Designing an antibody against an XRE family transcriptional regulator

How does an antibody grip a surface crowded with charges? This site on an XRE family transcriptional regulator from Chlamydiota is mostly helical, with lysines, arginines and acids surrounding a serine, a tyrosine and a few aliphatic side chains. Burying polar groups costs them their water, so a binder must supply partners for them while covering the nonpolar surface.

Target: MAKKDERRKNPILIEFAKKVRSRRYELGLTQEKLAEIAEFHVNFIGGIERATRNPSLISIVKLASALKINLRDLIPFK

Starting antibody Fv: VH: QVQLQQSGDDLVKPGASVKLSCKASGYTFTTYNLDWIKQRPGQGLEWIGRIVLELDLIYYNEIFKGKATLTVDISSSTAYIQLSSLSSEDSAVYFCARLRILVASFDYWGQGTSVTVSS VL: DIQMTQSPASLSASVGETVTITCRTSGDEDPLVAWYQQKQGKSPQLLVYNTDDLADGVPSRFSGSGSVTQYTLKISSLQPEDFGNYYCQHFGPGSLTFGGGTKVEIK

The two are predicted to dock like this:
């Protein structure tokens, strides 16, 4: 049986999730700590990293700030 | 070009300490993490720790706390590892490696420094 | 503390065969896994990052897959230059763990 979530998830959200998780790990942050810094509920960070949430532009800007990285580097397009 | 140049190999006596260096060039030193990895002869890779330069933080693998001390000199773009109370188990090649931004992997490795603890 | 269990510890295969190397994690987070090849006396070289993304310049016969606690490196159509040691890497917050390694020998 094919994995349900892989076939239904948007590739853009998958690549965004990888970038967010990788940067969070580079900084040594837990999801709870990132959520605290970015002023989100931890469940939102969890949903981002599972690629189950499509974040708003405002949310992406807040994430980039909390992750200390330029917005354009976090976006999965060239 | 990005380069991590490590200090030369050492032969040391049991109980002594050694300090190894890793000089970075070709990139903005303070915007990347730098990790140290141990490899005993014929054995696998062991992660020692990470210097998170952007946050001025250091993380250690628990098994290396008390053995390894990581430091950095930003003005010379050089990272250091000091190994204390050397024993035969510390005989290994020690690598420094740079974490690639946003991809959770090491894109550049130093050439390794061999430390041999005499019996 | 996250542990990586890599299997097999060694394998022998003929040129042209497909081989599979597996890493299992002890955690239940969906980690970022990388794979490295190391030739004797050399520094490791990155093959795969972010579980399934191929590093630049790596032949397409290498591929990564997996999720949750099980991750796989596949080498299709094994070539003589593919012998050596392979390591998986689990990346965690402020931490990192390597698998125990797999020695690949050509028959």
């Amino acid at each position: 049986m094919a994995k349900k979530d892989e076939r239904r998830k948007n590739p853009i959200l998958i690549e965004f999730a990888k970038k967010v998780r990788s940067r969070r790990y580079e900084l040594g942050l837990t999801q709870e700590k990132l959520a605290e810094i970015a002023e989100f509920h931890v469940n939102f960070i969890g949903g981002i990293e599972r690629a189950t949430r499509n974040p708003s532009l405002i949310s992406i800007v807040k994430l980039a700030s909390a992750l200390k990285i330029n917005l354009r580097d976090l976006i999965p397009f060239k | 070009q990005v380069q991590l140049q490590q200090s030369g190999d050492d032969l040391v006596k049991p109980g002594a300490s050694v300090k190894l260096s890793c000089k970075a060039s070709g990139y903005t030193f303070t915007t990347y993490n730098l990790d140290w990895i141990k490899q005993r002869p014929g054995q696998g890779l062991e992660w020692i720790g990470r210097i998170v330069l952007e946050l001025d933080l250091i993380y250690y693998n628990e098994i290396f706390k008390g053995k390894a001390t990581l430091t950095v000199d930003i003005s010379s773009s050089t990272a250091y590892i000091q190994l204390s109370s050397l024993s035969s188990e510390d005989s290994a090649v020690y690598f420094c490696a740079r974490l690639r931004i946003l991809v959770a992997s090491f894109d550049y490795w130093g050439q390794g420094t061999s430390v041999t603890v005499s019996s | 503390d996250i542990q990586m269990t890599q299997s097999p510890a060694s394998l022998s295969a003929s040129v042209g065969e497909t081989v599979t190397i597996t890493c299992r994690t002890s955690g239940d987070e969906d980690p970022l896994v990388a794979w490295y090849q190391q030739k004797q006396g050399k520094s490791p070289q990155l093959l795969v990052y972010n579980t399934d993304d191929l590093a630049d310049g790596v032949p397409s016969r290498f591929s990564g897959s997996g999720s949750v606690t099980q991750y796989t490196l596949k080498i299709s159509s094994l070539q003589p230059e593919d012998f050596g040691n392979y390591y998986c890497q689990h990346f965690g917050p402020g931490s990192l763990t390597f698998g125990g390694g797999t020695k690949v020998e050509i028959k």

Numbering is sequential along each chain. Binder residues are marked heavy-chain or light-chain; all others belong to the target. Every structure and binding effect here is computed, not measured. Each round is compared with the working design, the best so far, which begins as the starting Fv.

1. What happens with heavy-chain L55N in CDR-H2 and light-chain F91Y in CDR-L3? Result: a predicted loss, so neither is kept. The leucine lies against L27 and K68, and the phenylalanine against Y25 and E26. Both replacements add polarity, but the new complex cannot be modelled reliably, and the cause stays open.

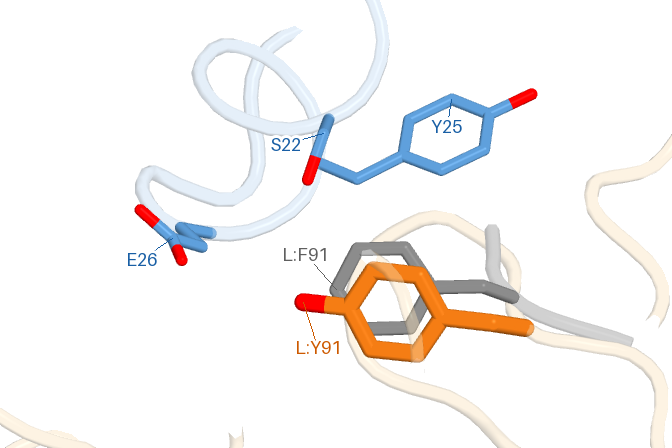
Light-chain F91Y beside target S22, Y25 and E26, with the old side chain gray, the new one orange and target residues blue. Only one of the repeated predictions is pictured each time, with dashes for its possible hydrogen bonds; some don't hold up in repeat predictions, and the text doesn't count them.

2. How does heavy-chain E54V in CDR-H2 fare? Result: predicted binding is improved, and the valine joins the working design. A salt bridge to R23 gives way to glancing contact with R23, L27 and K68. Meanwhile, heavy-chain Y59 gains a hydrogen bond to the L27 backbone and heavy-chain L99 meets E26. These gains may outweigh the ion pair.

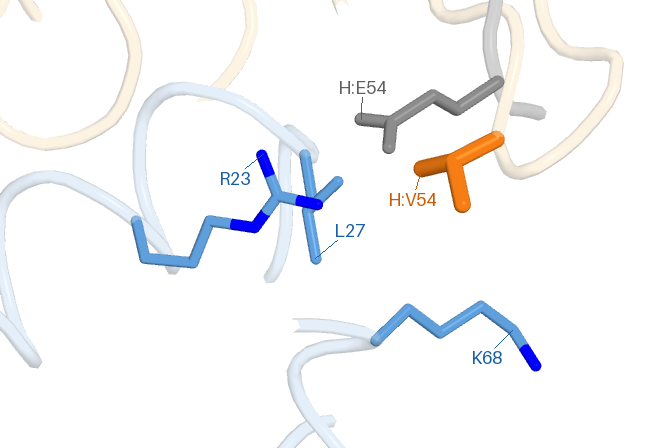
Heavy-chain E54V with target R23, L27 and K68.

3. What about heavy-chain V103F in CDR-H3? Result: a predicted gain, carried forward. This position's backbone, already hydrogen-bonded to S22, now also bonds to E26, as does that of heavy-chain A104. The ring presumably helps by positioning the loop, since the new contacts are all main-chain ones.

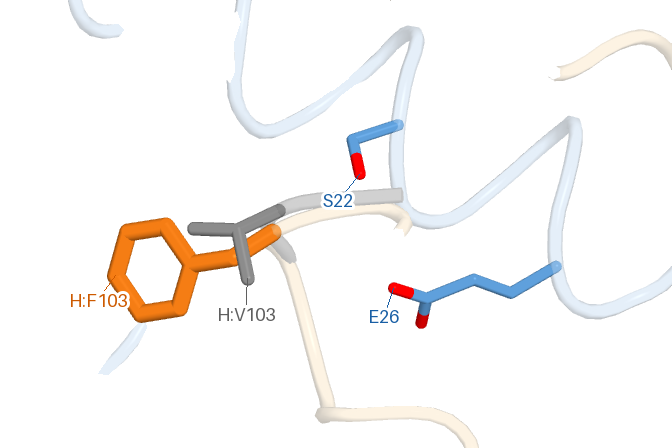
Heavy-chain V103F with target S22 and E26.

4. What does heavy-chain L55V do in CDR-H2? Result: it underperforms in silico and is dropped. The shorter valine keeps K68 but loses L27, and heavy-chain F103 and A104 lose their backbone bonds to E26, although the light chain adds contacts. Leucine's reach seems to matter.

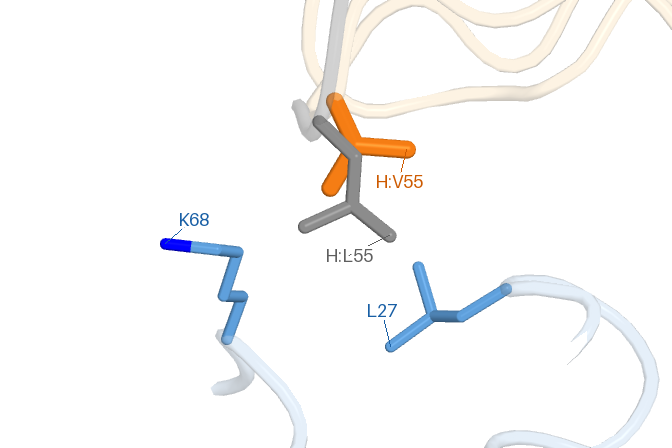
Heavy-chain L55V with target L27 and K68.

5. And heavy-chain L99Y in CDR-H3? Result: predicted binding is reduced, so leucine stays. Tyrosine preserves the packing against E26 and adds hydrogen bonds to S22, but heavy-chain residues 102–104 all lose their backbone bonds to E26. The larger side chain probably disturbs the loop.

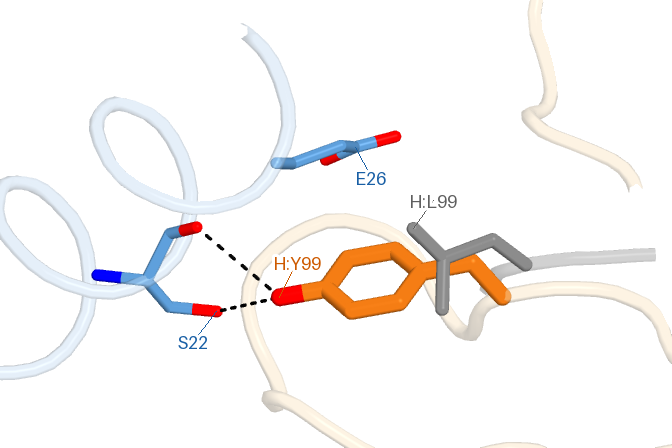
Heavy-chain L99Y with target S22 and E26.

6. What follows from heavy-chain L102G in CDR-H3 with light-chain D53N in CDR-L2? Result: the pair outperforms in silico, and both are adopted. Glycine gives up packing against K19, R23, I69 and D73 and a backbone bond to S22, keeping the one to E26. Asparagine hydrogen-bonds to E15 and K18, where aspartate had no lasting contact. A neutral amide can partner both acid and base, though this round cannot divide the credit.

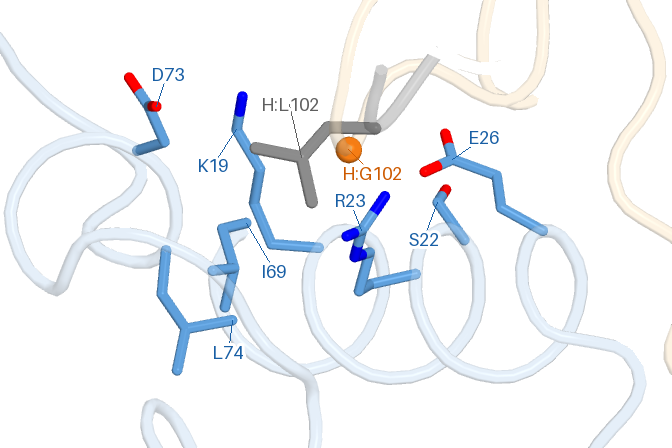
Heavy-chain L102G with target K19, S22, R23, E26, I69 and D73.

7. How does heavy-chain A104Y in CDR-H3 compare? Result: a large predicted loss, and alanine remains. Tyrosine extends the packing from S22 to Y25 and E26, yet light-chain D30 and N53 lose hydrogen bonds to Y25 and E15, respectively. Its bulk may dislodge the light chain.

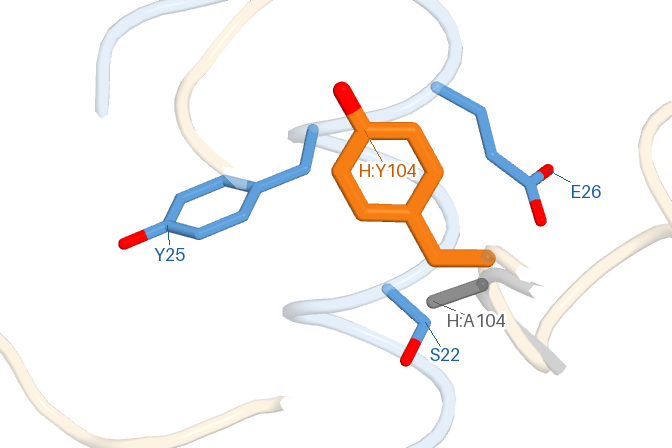
Heavy-chain A104Y with target S22, Y25 and E26.

8. What comes of light-chain L32E in CDR-L1 with light-chain P93N in CDR-L3? Result: predicted binding is sharply reduced, and both are discarded. Leucine rests on R21 and S22, proline on Y25 and G28. Losing these nonpolar surfaces may be costly, but there is no trustworthy model of the variant to confirm it.

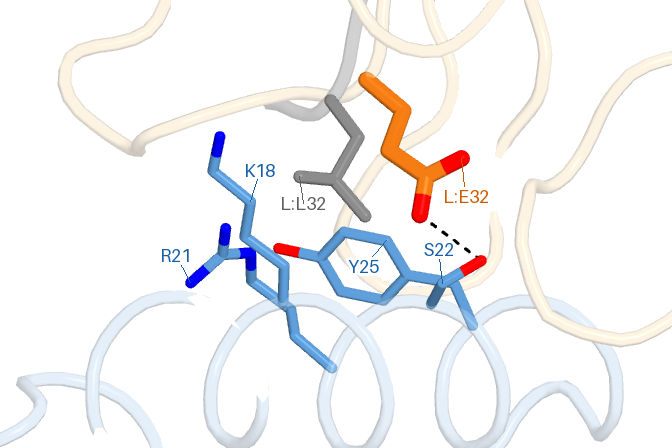
Light-chain L32E with target K18, R21, S22 and Y25.

9. What of heavy-chain V54I in CDR-H2 with light-chain F91H in CDR-L3? Result: predicted binding is about the same, and the working design stands. Isoleucine packs against K68, as valine now does. Histidine retains Y25 but not E26. Elsewhere, heavy-chain V52 loses L27 while other heavy-chain residues gain contacts with S22 and E26, perhaps balancing out.

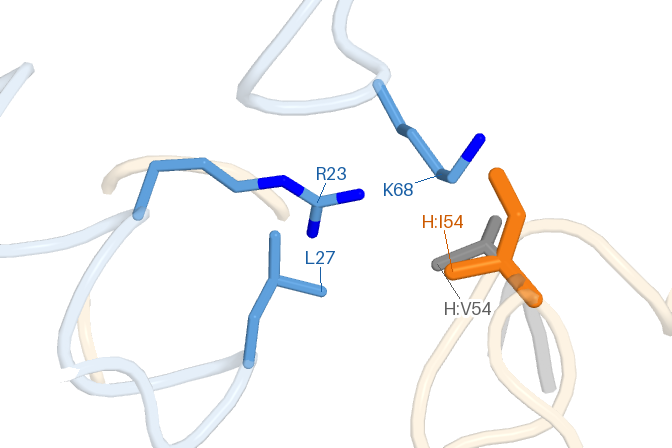
Heavy-chain V54I with target R23, L27 and K68.

10. Where do light-chain L32Q in CDR-L1 and light-chain D52W in CDR-L2 lead? Result: they underperform badly in silico and are set aside. Glutamine trades packing on R21 and S22 for packing on K18 and hydrogen bonds to K18 and S22. Tryptophan removes a like charge near E15, but also the salt bridge to K18, which it only grazes. Heavy-chain F103 and A104 lose their bonds to E26. Either replacement could be responsible.

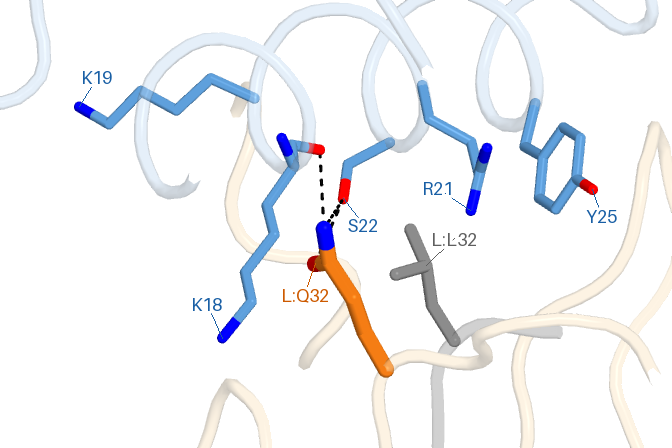
Light-chain L32Q with target K18, K19, R21, S22 and Y25.

11. How do heavy-chain R100G in CDR-H3 and light-chain F91A in CDR-L3 perform? Result: a predicted gain, and both enter the working design. Glycine, like arginine, only brushes E26, while alanine surrenders the ring's packing on Y25 and E26. However, heavy-chain G102 gains a backbone bond to S22, light-chain D30 gains one to R21, and light-chain L32 reaches Y25. Less bulk may let the loops settle, though neither replacement is tested alone.

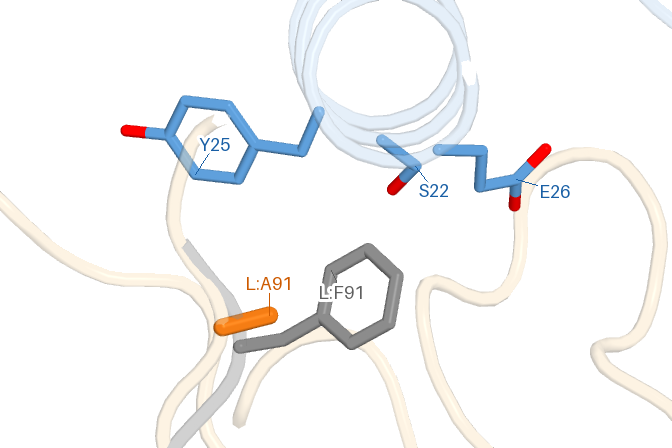
Light-chain F91A with target S22, Y25 and E26.

12. What is the effect of heavy-chain L57K in CDR-H2 with heavy-chain A104S in CDR-H3? Result: essentially no predicted change, so neither is retained. Position 57 makes no stable contact with either side chain. Serine keeps alanine's contacts and adds hydrogen bonds to S22, without evident benefit.

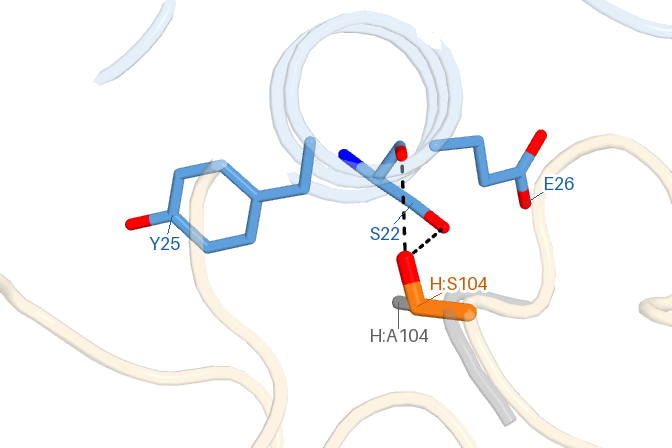
Heavy-chain A104S with target S22, Y25 and E26.

13. Does heavy-chain I101V in CDR-H3 alter anything? Result: it performs about equally in silico, and isoleucine stays. Valine still packs against I69 and also touches R23, so the missing carbon appears dispensable.

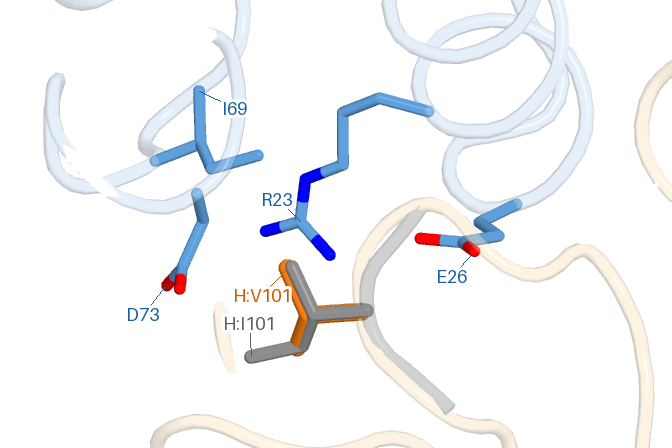
Heavy-chain I101V with target R23, E26, I69 and D73.

14. What about heavy-chain T31E in CDR-H1? Result: predicted binding is effectively unchanged, and threonine remains. Both residues merely skim R23. An acid near an arginine need not form a salt bridge, and none appears here.

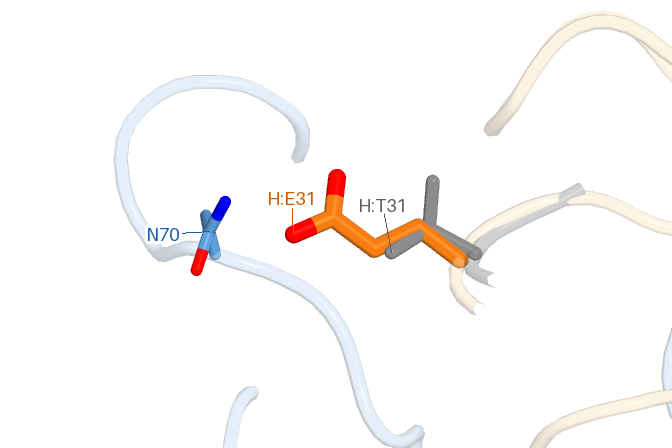
Heavy-chain T31E with target N70.

15. How does heavy-chain G102I in CDR-H3 turn out? Result: a predicted loss, so glycine is kept. Isoleucine packs against K19, I69 and D73 and holds the backbone bond to E26, but loses that to S22. Heavy-chain I101 also loses I69, light-chain N50 loses K18, and light-chain N53 loses E15. Together with round 6, this suggests that bulk here costs contacts elsewhere.

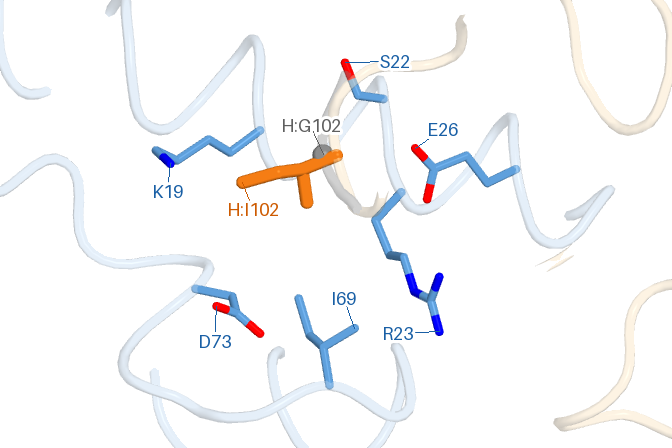
Heavy-chain G102I with target K19, S22, R23, E26, I69 and D73.

16. What do heavy-chain I101R in CDR-H3 and light-chain D30I in CDR-L1 bring? Result: a near tie in silico, leaving the working design as it is. Arginine keeps I69 and forms a salt bridge with D73. Isoleucine packs on R21, its backbone bond moving from R21 to Y25, and light-chain E29 pairs with R24. Heavy-chain G102 loses its bond to S22. The new ion pairs may only just repay their desolvation.

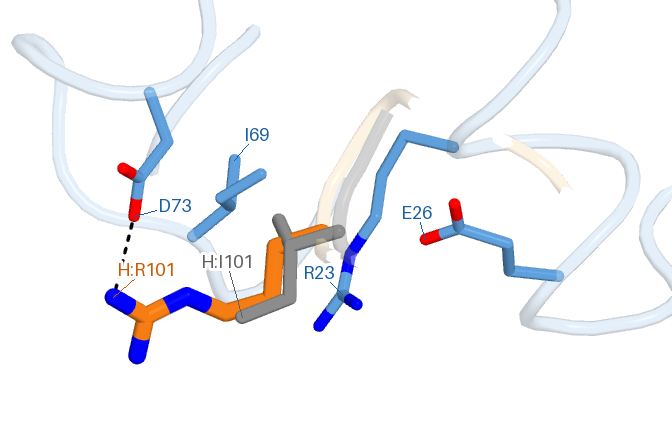
Heavy-chain I101R with target R23, E26, I69 and D73.

17. What happens with heavy-chain Y59K in CDR-H2 and light-chain G92F in CDR-L3? Result: predicted binding holds roughly level, and neither is adopted. Lysine abandons tyrosine's packing on L27 and G28 and its bond to the L27 backbone. Phenylalanine, like glycine, scarcely meets Y25. The contacts do not explain why no penalty appears.

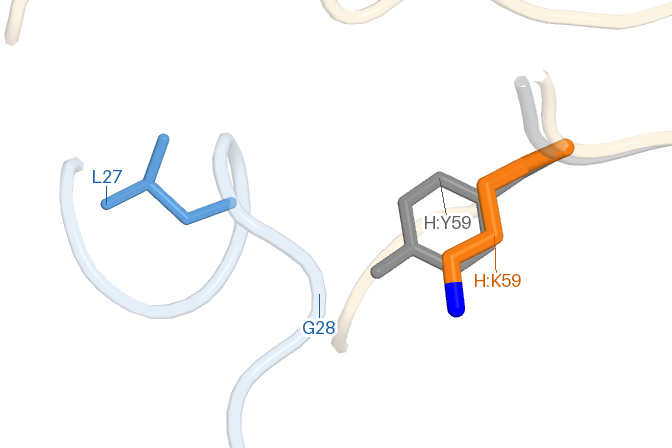
Heavy-chain Y59K with target L27 and G28.

18. How does heavy-chain A104S in CDR-H3 behave alone? Result: no appreciable predicted gain or loss, so alanine stays. Serine again adds hydrogen bonds to S22 while preserving the backbone bond to E26. Its hydroxyl may simply exchange water for an equivalent partner.

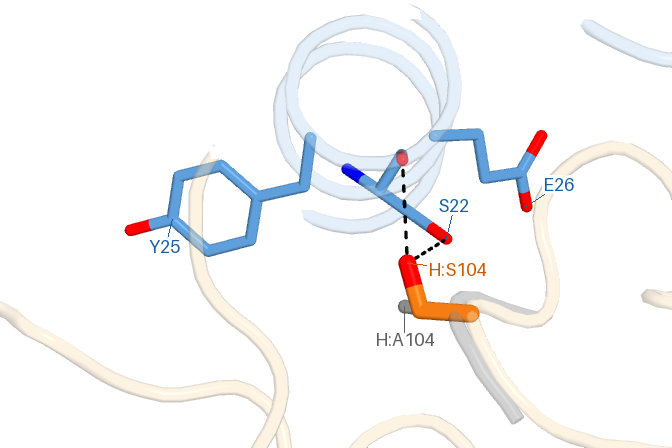
Heavy-chain A104S with target S22, Y25 and E26.

The best design is the one from round 11, carrying heavy-chain E54V, R100G, L102G and V103F and light-chain D53N and F91A. It far outperforms the start in silico, and its interface is modelled with confidence.

Final design: VH: QVQLQQSGDDLVKPGASVKLSCKASGYTFTTYNLDWIKQRPGQGLEWIGRIVLVLDLIYYNEIFKGKATLTVDISSSTAYIQLSSLSSEDSAVYFCARLGIGFASFDYWGQGTSVTVSS VL: DIQMTQSPASLSASVGETVTITCRTSGDEDPLVAWYQQKQGKSPQLLVYNTDNLADGVPSRFSGSGSVTQYTLKISSLQPEDFGNYYCQHAGPGSLTFGGGTKVEIK

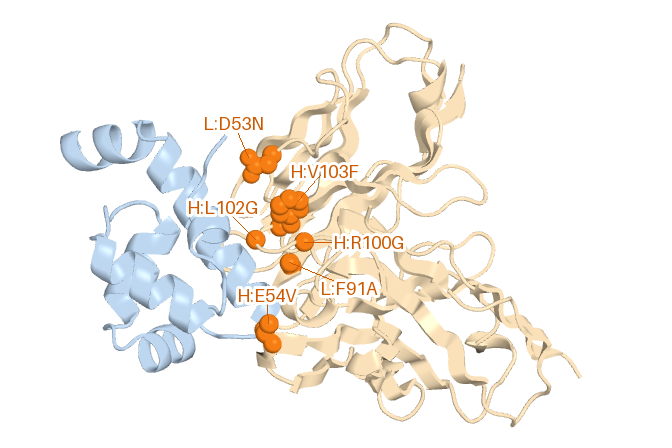
The final complex, with the target pale blue, the binder pale orange and side chains that differ from the start as orange spheres.

So what does this target want? The predictions favor presenting the backbone of heavy-chain 102–104 to S22 and E26, with glycine at 102, phenylalanine at 103 and a small residue at 104. Around L27 and K68, they favor aliphatic side chains: valine at heavy-chain 54 and leucine at 55. Heavy-chain 101 covers I69 and tolerates some variety.

The favored light chain lays L32 across R21, S22 and Y25 and P93 against Y25 and G28, while D52 pairs with K18 and neutral N53 bridges E15 and K18. Alanine at light-chain 91 and glycine at heavy-chain 100 are favored as a pair.

The predictions argue against tyrosine at heavy-chain 99 or 104, a bulky side chain at 102, and shortening 55. Polar residues at light-chain 32 also look risky, though they appear only in paired replacements. Added hydrogen bonds or salt bridges do not guarantee a predicted gain, especially when the CDR-H3 backbone loses its hold.